Biochemist: What are we starting from?

Structural biologist: A 94-residue minibinder against a bacterial Rrf2 family transcriptional regulator. Every structure here is a computer model, and every effect on binding is predicted by scoring the modelled interface rather than measured.

Biochemist: Here is the target: MFSQTVEYALRAMATLASHPDNQFCPAPRIAEVAQIPASYLSKVLKHLVDAGLLRGQRGPGGGFMLRRPASEISIWDVVEAVDPIRRIKTCPLDLGAHKTNLCPLHRKLDNVLADMEKAFKEATLSEMMNQPGYPQPLCDFVNSTPAPAVEGRTPLA

And the starting binder: SSLKEVLKEFEKQLDNLNDENPFTLKLIKKLIKAIFEELYEQKKKKSKKEMVKALQMSFADLKYFLKENNIHPSASIEEPLMQAYKDAEEVILQ

Computed backbone of the complex, before any changes:
């Protein structure tokens, strides 16, 4: 399950990617279309601007827009901007010899995270928007079909 | 039965969860598979007592890891997880 912050960020990014090119989209419009609580959206938008994915403009006719085409923005770029994946570099529990080195179990768990990271880096925002299911690299990660037939409920609460 | 059979039953139970995000289900299945593969390798080198401890610690690590990544399994996922733990423990102690 994506964190709620990542899900909101992906919705905001998708909303902006479908907005007319070279036009700012006001935050209230983003909140409405993406169905994100306004207070939560302001935090998400700040992170996305700080990461260089969005540009913001104050005043009349202002709002937010993508700084790059959706085809050049990876899902990883969005995840890193708002809720970075925490890789396993050391054993988090004190298990004797595992204190400073990654044991075989934690190496296997971290390999799963590495596969997820690779899938996110290979999936673009444009692919997410142009397909009813997951982008192809994410489908390759899950070794699965596109999203279930009940797609009218994304995101799940 | 075997650890491989416990894993297969766990995966089957998750495949029946139509209301859950398929990406989340697949991630949890991959993490559990990684744990069971490691336990299978350790079984070659460890006593039954050591294996029960390894099982306990592996699931504790999984819960810690999920929490650190803001992944909160629903009750529908937690129940198969708990059953897989108990079944694995039983297999180890046979």
């Amino acid at each position: 399950m994506f964190s709620q912050t990542v899900e909101y960020a992906l919705r905001a990014m998708a909303t902006l990617a479908s907005h007319p090119d070279n036009q700012f989209c006001p935050a209230p419009r983003i909140a409405e279309v993406a169905q994100i609580p306004a207070s939560y959206l302001s935090k998400v938008l700040k992170h996305l601007v700080d990461a260089g994915l969005l540009r913001g403009q104050r005043g009349p006719g202002g709002g937010f827009m993508l700084r790059r085409p959706a085809s050049e923005i990876s899902i990883w770029d969005v995840v890193e901007a708002v809720d970075p994946i925490r890789r396993i570099k050391t054993c988090p529990l004190d298990l004797g010899a595992h204190k400073t080195n990654l044991c075989p179990l934690h190496r296997k768990l971290d390999n799963v995270l590495a596969d997820m990271e690779k899938a996110f880096k290979e999936a673009t925002l444009s692919e997410m928007m142009n397909q009813p299911g997951y982008p192809q690299p994410l489908c390759d990660f899950v070794n699965s079909t596109p999203a279930p037939a009940v797609e009218g409920r994304t995101p799940l609460a | 039965s075997s650890l491989k059979e416990v894993l297969k039953e766990f995966e089957k139970q998750l495949d029946n969860l139509n209301d859950e995000n398929p990406f989340t289900l697949k991630l949890i299945k991959k993490l559990i598979k990684a744990i069971f593969e490691e336990l299978y390798e350790q079984k070659k080198k460890k006593s039954k007592k050591e294996m029960v401890k390894a099982l306990q610690m592996s699931f504790a690590d999984l819960k810690y890891f999920l929490k650190e990544n803001n992944i909160h399994p629903s009750a529908s996922i937690e129940e198969p997880l708990m059953q897989a733990y108990k079944d694995a423990e039983e297999v180890i102690l046979q």

How do they sit together?

Structural biologist: The binder's second and third helices lie against the target helix that includes Leu105, Leu109, Val112, Leu113 and Met116. Binder Phe23, Leu27, Leu31, Ile35 and Phe65 supply much of the hydrophobic contact. Binder Asn69 and Asn70 hydrogen-bond to a target loop, at the Arg86 backbone and Asp83 respectively. This design is our template until a mutant outranks it and takes its place.

Biochemist: What does P22N/L31A/I71R do?

Structural biologist: It ranks worse, and the model cannot place it reliably. In the template, binder Pro22 rests against target Tyr134, Leu31 against target Leu109 and Val112, and Ile71 grazes target Met1. Shortening Leu31 could leave a hydrophobic gap, but the three changes cannot be separated.

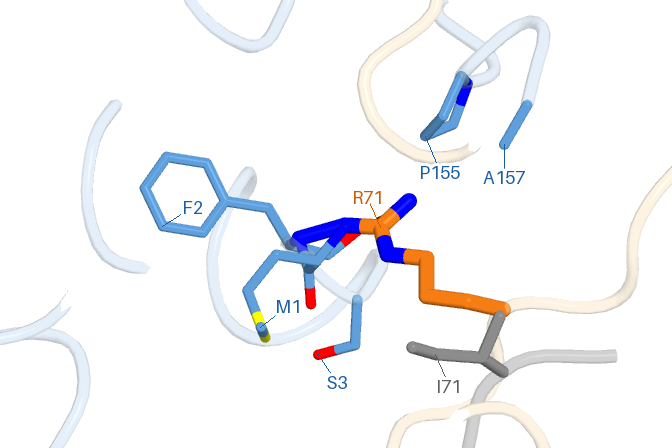
I71R near target Met1, Phe2 and Ser3, with the old side chain gray, the new one orange and target residues blue. These views use one predicted model apiece and draw its polar contacts as dashes; the description keeps to bonds found in a majority of the models.

Biochemist: And F23M?

Structural biologist: That is predicted to be harmful, again with no dependable placement. Binder Phe23, early in the second helix, nestles among target Phe2, Met116, Phe120, Phe141 and Val142. This template may rely on the rigid ring to fix its position, so Phe23 stays.

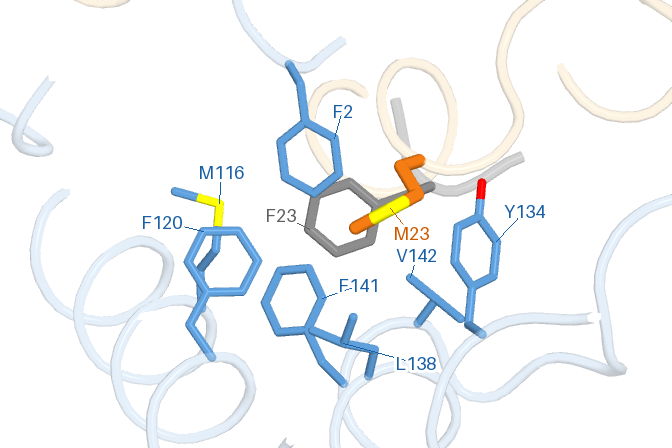
F23M laid onto the earlier design's pose, near target Phe2, Met116, Phe120 and Phe141.

Biochemist: What about N69Q?

Structural biologist: It ranks better and becomes the template. At the end of the binder's third helix, glutamine keeps asparagine's hydrogen bond to the target's Arg86 backbone and also lies against Arg86 and Leu113. The extra methylene seems to add packing without sacrificing the polar anchor, although binder Phe23 loses touch with target Met116.

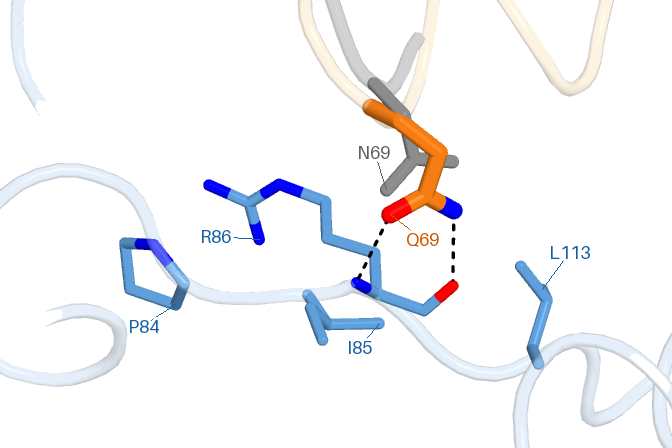
N69Q beside target Ile85, Arg86 and Leu113.

Biochemist: How does T24Y/E38W/D61L fare?

Structural biologist: It is expected to be a stronger binder, so all three changes carry forward. On the binder's second helix, Tyr24 settles against target Phe2, which threonine only brushed, and Trp38 covers target Leu102 and Leu105, where glutamate met Pro104, Leu105 and Lys108. On the third, Leu61 trades aspartate's hydrogen bond to target His106 for packing with Pro92, Leu105, His106 and Leu109. More buried nonpolar surface is a plausible reason, though this mutant cannot tell us which change matters.

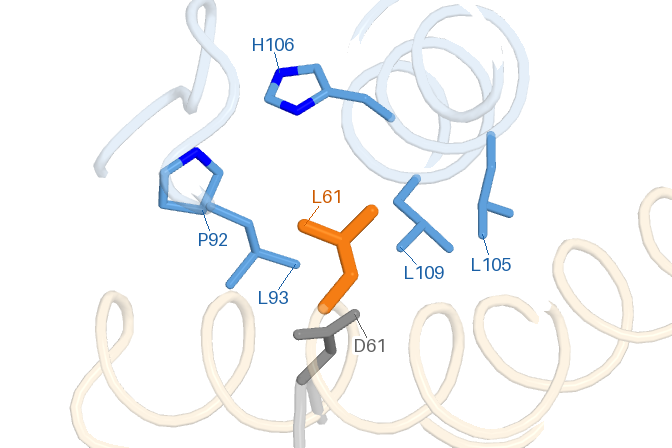
D61L among target Pro92, Leu105, His106 and Leu109.

Biochemist: What if that leucine changes again, with L61S?

Structural biologist: The ranking is about the same, and Leu61 stays. Serine gives up the leucine's packing but restores a hydrogen bond to target His106, while binder Glu41 gains a salt bridge with target Lys108. These may offset one another. Either way, a large hydrophobic side chain appears optional here.

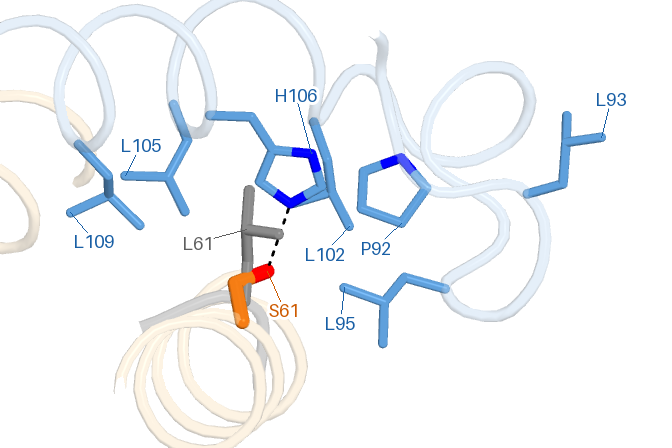
L61S near target Pro92, Leu105, His106 and Leu109.

Biochemist: And N70H?

Structural biologist: It is predicted to be harmless but no real help, so the template is unchanged. Asn70, in the loop after the binder's third helix, has no consistent partner in this template. Histidine hydrogen-bonds to target Asp83, but such a bond may do little more than replace one to water.

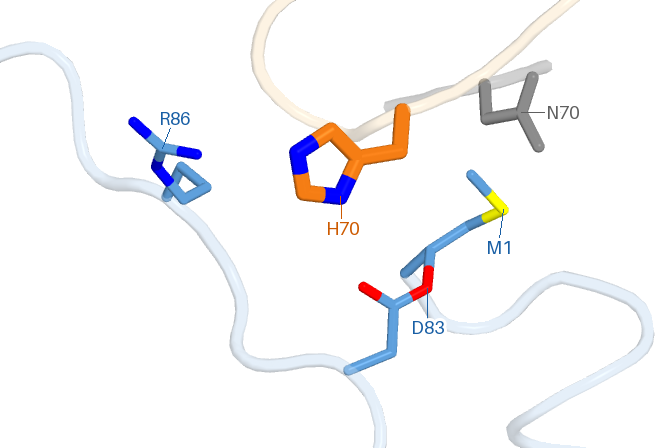
N70H near target Met1, Asp83 and Arg86.

Biochemist: What happens with L27F/N70H?

Structural biologist: That mutant ranks far better and is the new template. In the binder's second helix, Leu27 reaches only target Met116, whereas phenylalanine spans Phe2, Val112, Leu113 and Met116. Binder His70 again bonds to target Asp83, and binder Tyr24 and Ile71 gain contact with target Met1 and Phe2 respectively. Since N70H alone makes little difference, the likely cause is the ring filling a hydrophobic patch that leucine only partly covers.

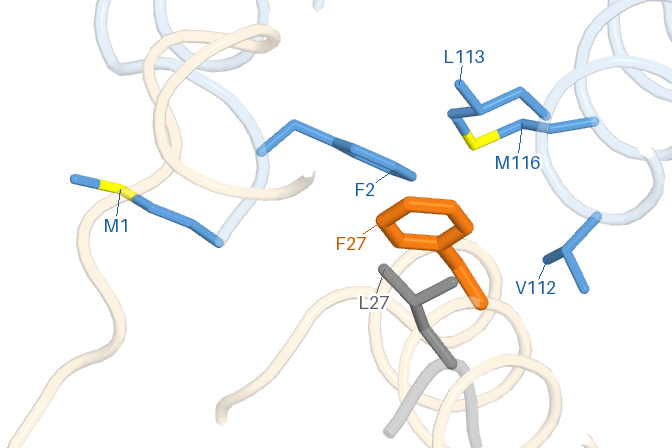
L27F among target Phe2, Val112, Leu113 and Met116.

Biochemist: What do the predictions say about P22A/Y64N/H70I?

Structural biologist: It is predicted to bind much more weakly. Binder Pro22 only skims target Gln131, and alanine finds no regular partner. Asn64 loses the tyrosine's contact with target Ile88 and Pro92. Ile70 exchanges the Asp83 hydrogen bond for packing with target Phe2, Asp83 and Ile85, plus a backbone bond to Ser3. The binder shifts, parting its Phe27 from target Phe2 and its Leu31 from target Leu109. The new contacts apparently cannot repay those losses, though no single change can be blamed.

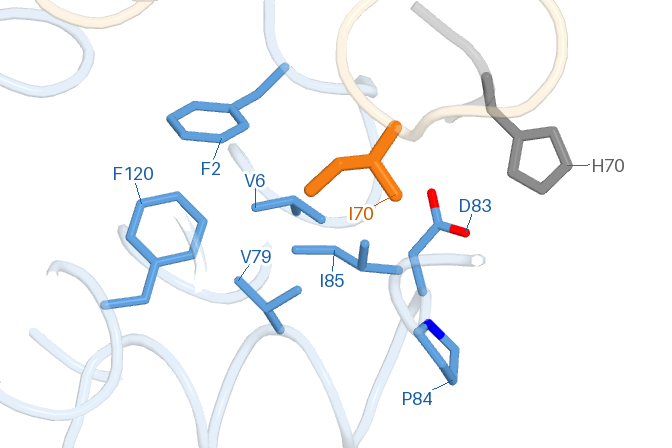
H70I near target Phe2, Asp83 and Ile85.

Biochemist: And P22L/F27L?

Structural biologist: It ranks worse. Binder Leu22 makes no lasting contact, and Leu27 falls back to target Met116 alone. The binder moves, its Asn21 bonding to target Ser3 and its Tyr24 leaving target Phe2. This fits the case for Phe27, although removing the proline may contribute.

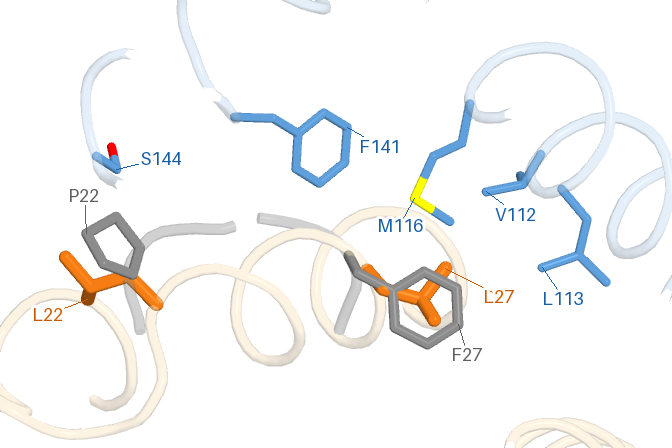
F27L and P22L, with the old binder laid onto the new pose, and target Val112, Leu113, Met116 and Phe141 drawn.

Biochemist: How about I35H/E68M?

Structural biologist: The pair is predicted to be very damaging. Binder His35 keeps isoleucine's contact with target Leu105 and adds Leu109. Binder Met68 lies along target Arg86 and bonds to it through the backbone, where glutamate leaned on Ile88. Elsewhere, binder Tyr24 loses target Phe2 and binder Leu31 loses target Leu109. Burying a polar imidazole among leucines could be costly, but the methionine remains a suspect too.

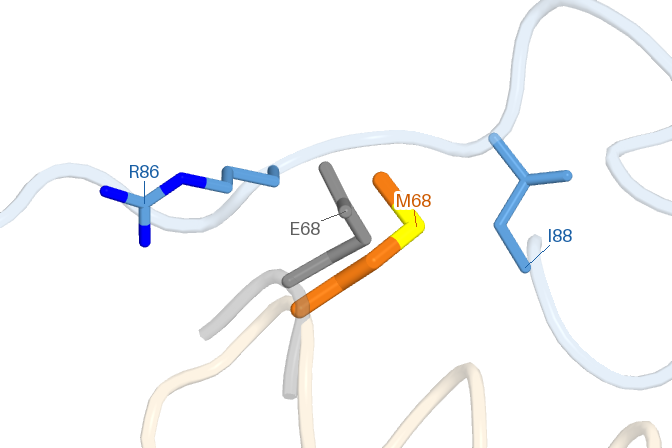
E68M beside target Arg86 and Ile88.

Biochemist: Where does E20Q/K30L/M57F land?

Structural biologist: It is expected to be a weaker binder. In the loop before the binder's second helix, Gln20 lacks glutamate's hydrogen bond to the target's Met1 backbone. Binder Leu30 touches target Val112 just as lysine does. Binder Phe57 reaches target Leu95 and Leu105, where methionine hardly meets Leu93, but binder Tyr64 and Phe65 lose target Ile88 and His106 respectively. Perhaps the added bulk unsettles the third helix, or the lost bond matters.

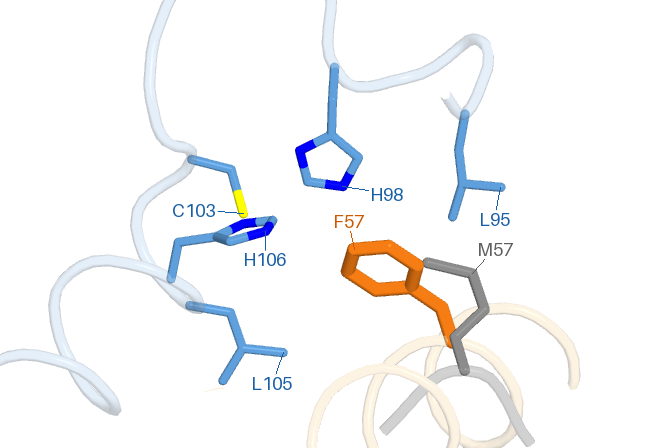
M57F near target Leu95, Leu105 and His106.

Biochemist: What does F65I do?

Structural biologist: It is predicted to be tolerated, with no clear gain, so Phe65 stays. From the binder's third helix, isoleucine still reaches target Ile88, Leu109 and Leu113, while giving up His106 and Asp110. The hydrophobic partners seem to be the ones that count, and they do not require a ring.

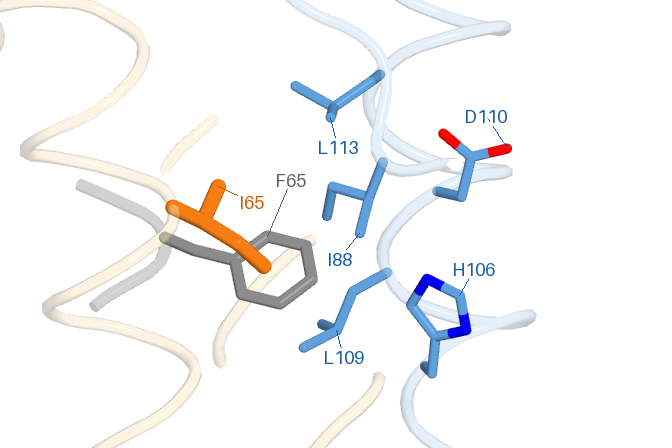
F65I among target Ile88, His106, Leu109, Asp110 and Leu113.

Biochemist: And S58V?

Structural biologist: It ranks far worse. Ser58, in the binder's third helix, sits at the fringe of target Leu105, and valine makes firmer contact. Yet binder Leu31, Tyr64 and Phe65 lose target Leu109, Ile88 and His106 respectively. A branched side chain may wedge the surfaces apart, though the contacts alone do not explain so large a drop.

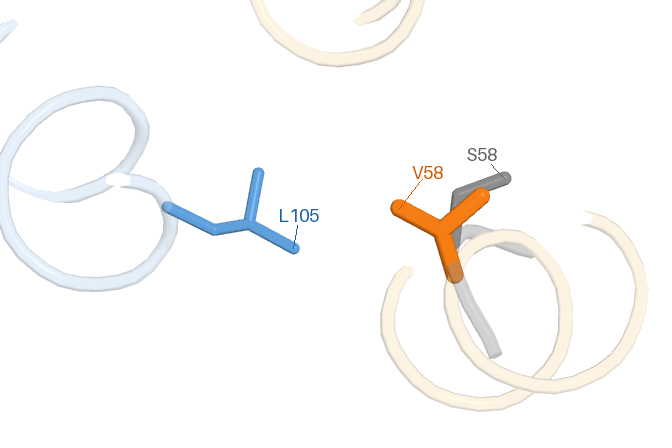
S58V beside target Leu105.

Biochemist: What about Y24T/W38E/Q69N?

Structural biologist: Restoring those starting residues is predicted to be very harmful. Binder Thr24 bonds to the target's Phe2 backbone, replacing tyrosine's packing with Met1 and Phe2. Binder Glu38 keeps target Leu105 and forms a salt bridge with Lys108, but loses tryptophan's contact with Pro104. Binder Asn69 retains the bond to target Arg86 without glutamine's packing. Taken together, the polar gains appear to be a poor substitute for the lost coverage.

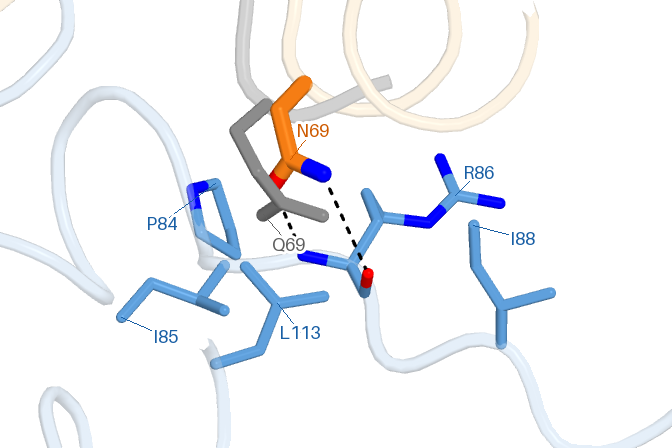
Q69N near target Ile85, Arg86 and Leu113.

Biochemist: And F23M on the present template?

Structural biologist: Here it ranks better and is carried forward. Binder Phe23 now touches target Phe2, Ala123 and Met128. Methionine keeps Phe2 and Ala123 and trades Met128 for Ala119 and Phe120. The same change is predicted to be harmful in the starting design, where the ring has mostly different neighbours. With Tyr24 and Phe27 now helping to hold this end of the binder, a flexible chain may be free to find a closer fit.

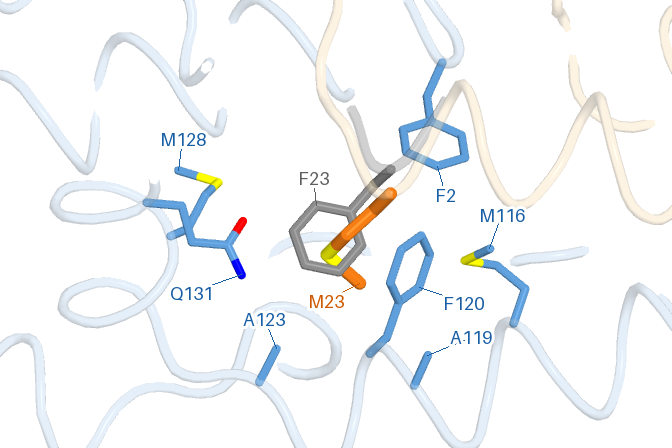
F23M among target Phe2, Ala119, Phe120, Ala123 and Met128.

Biochemist: Which design is best overall?

Structural biologist: That one, carrying F23M/T24Y/L27F/E38W/D61L/N69Q/N70H. It ranks far better than the start, and its interface is predicted with confidence.

Its sequence is: SSLKEVLKEFEKQLDNLNDENPMYLKFIKKLIKAIFEWLYEQKKKKSKKEMVKALQMSFALLKYFLKEQHIHPSASIEEPLMQAYKDAEEVILQ

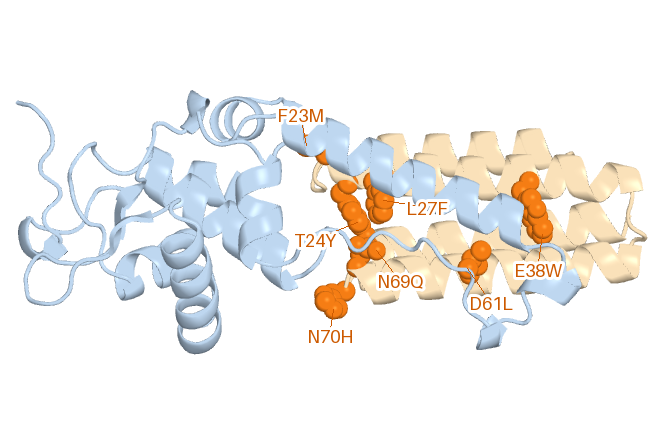
The final complex, with the target pale blue, the binder pale orange and side chains that differ from the start as orange spheres.

Biochemist: So what does this target want from a binder?

Structural biologist: The predictions favor broad hydrophobic coverage from target Phe2 and Phe120 along the helix to Leu105. The clearest preferences are phenylalanine at binder position 27, spanning target Phe2, Val112, Leu113 and Met116, and glutamine at 69, combining packing with a bond to the target's Arg86 backbone. Methionine is favored at 23, but only with the other changes in place.

Binder Tyr24 and Trp38 cover the two ends, with Leu31, Ile35 and Tyr64 between them, though the evidence for these comes from combined changes. There is more freedom at binder position 61, which takes leucine or serine, at 65, which takes phenylalanine or isoleucine, and at 70, which takes asparagine or histidine.

The predictions argue for keeping binder position 58 small and, less firmly, against histidine at 35 or smaller residues at 31 and 64. They also disfavor winning a new contact at the expense of packing already made with target Phe2, Ile88 and Leu109.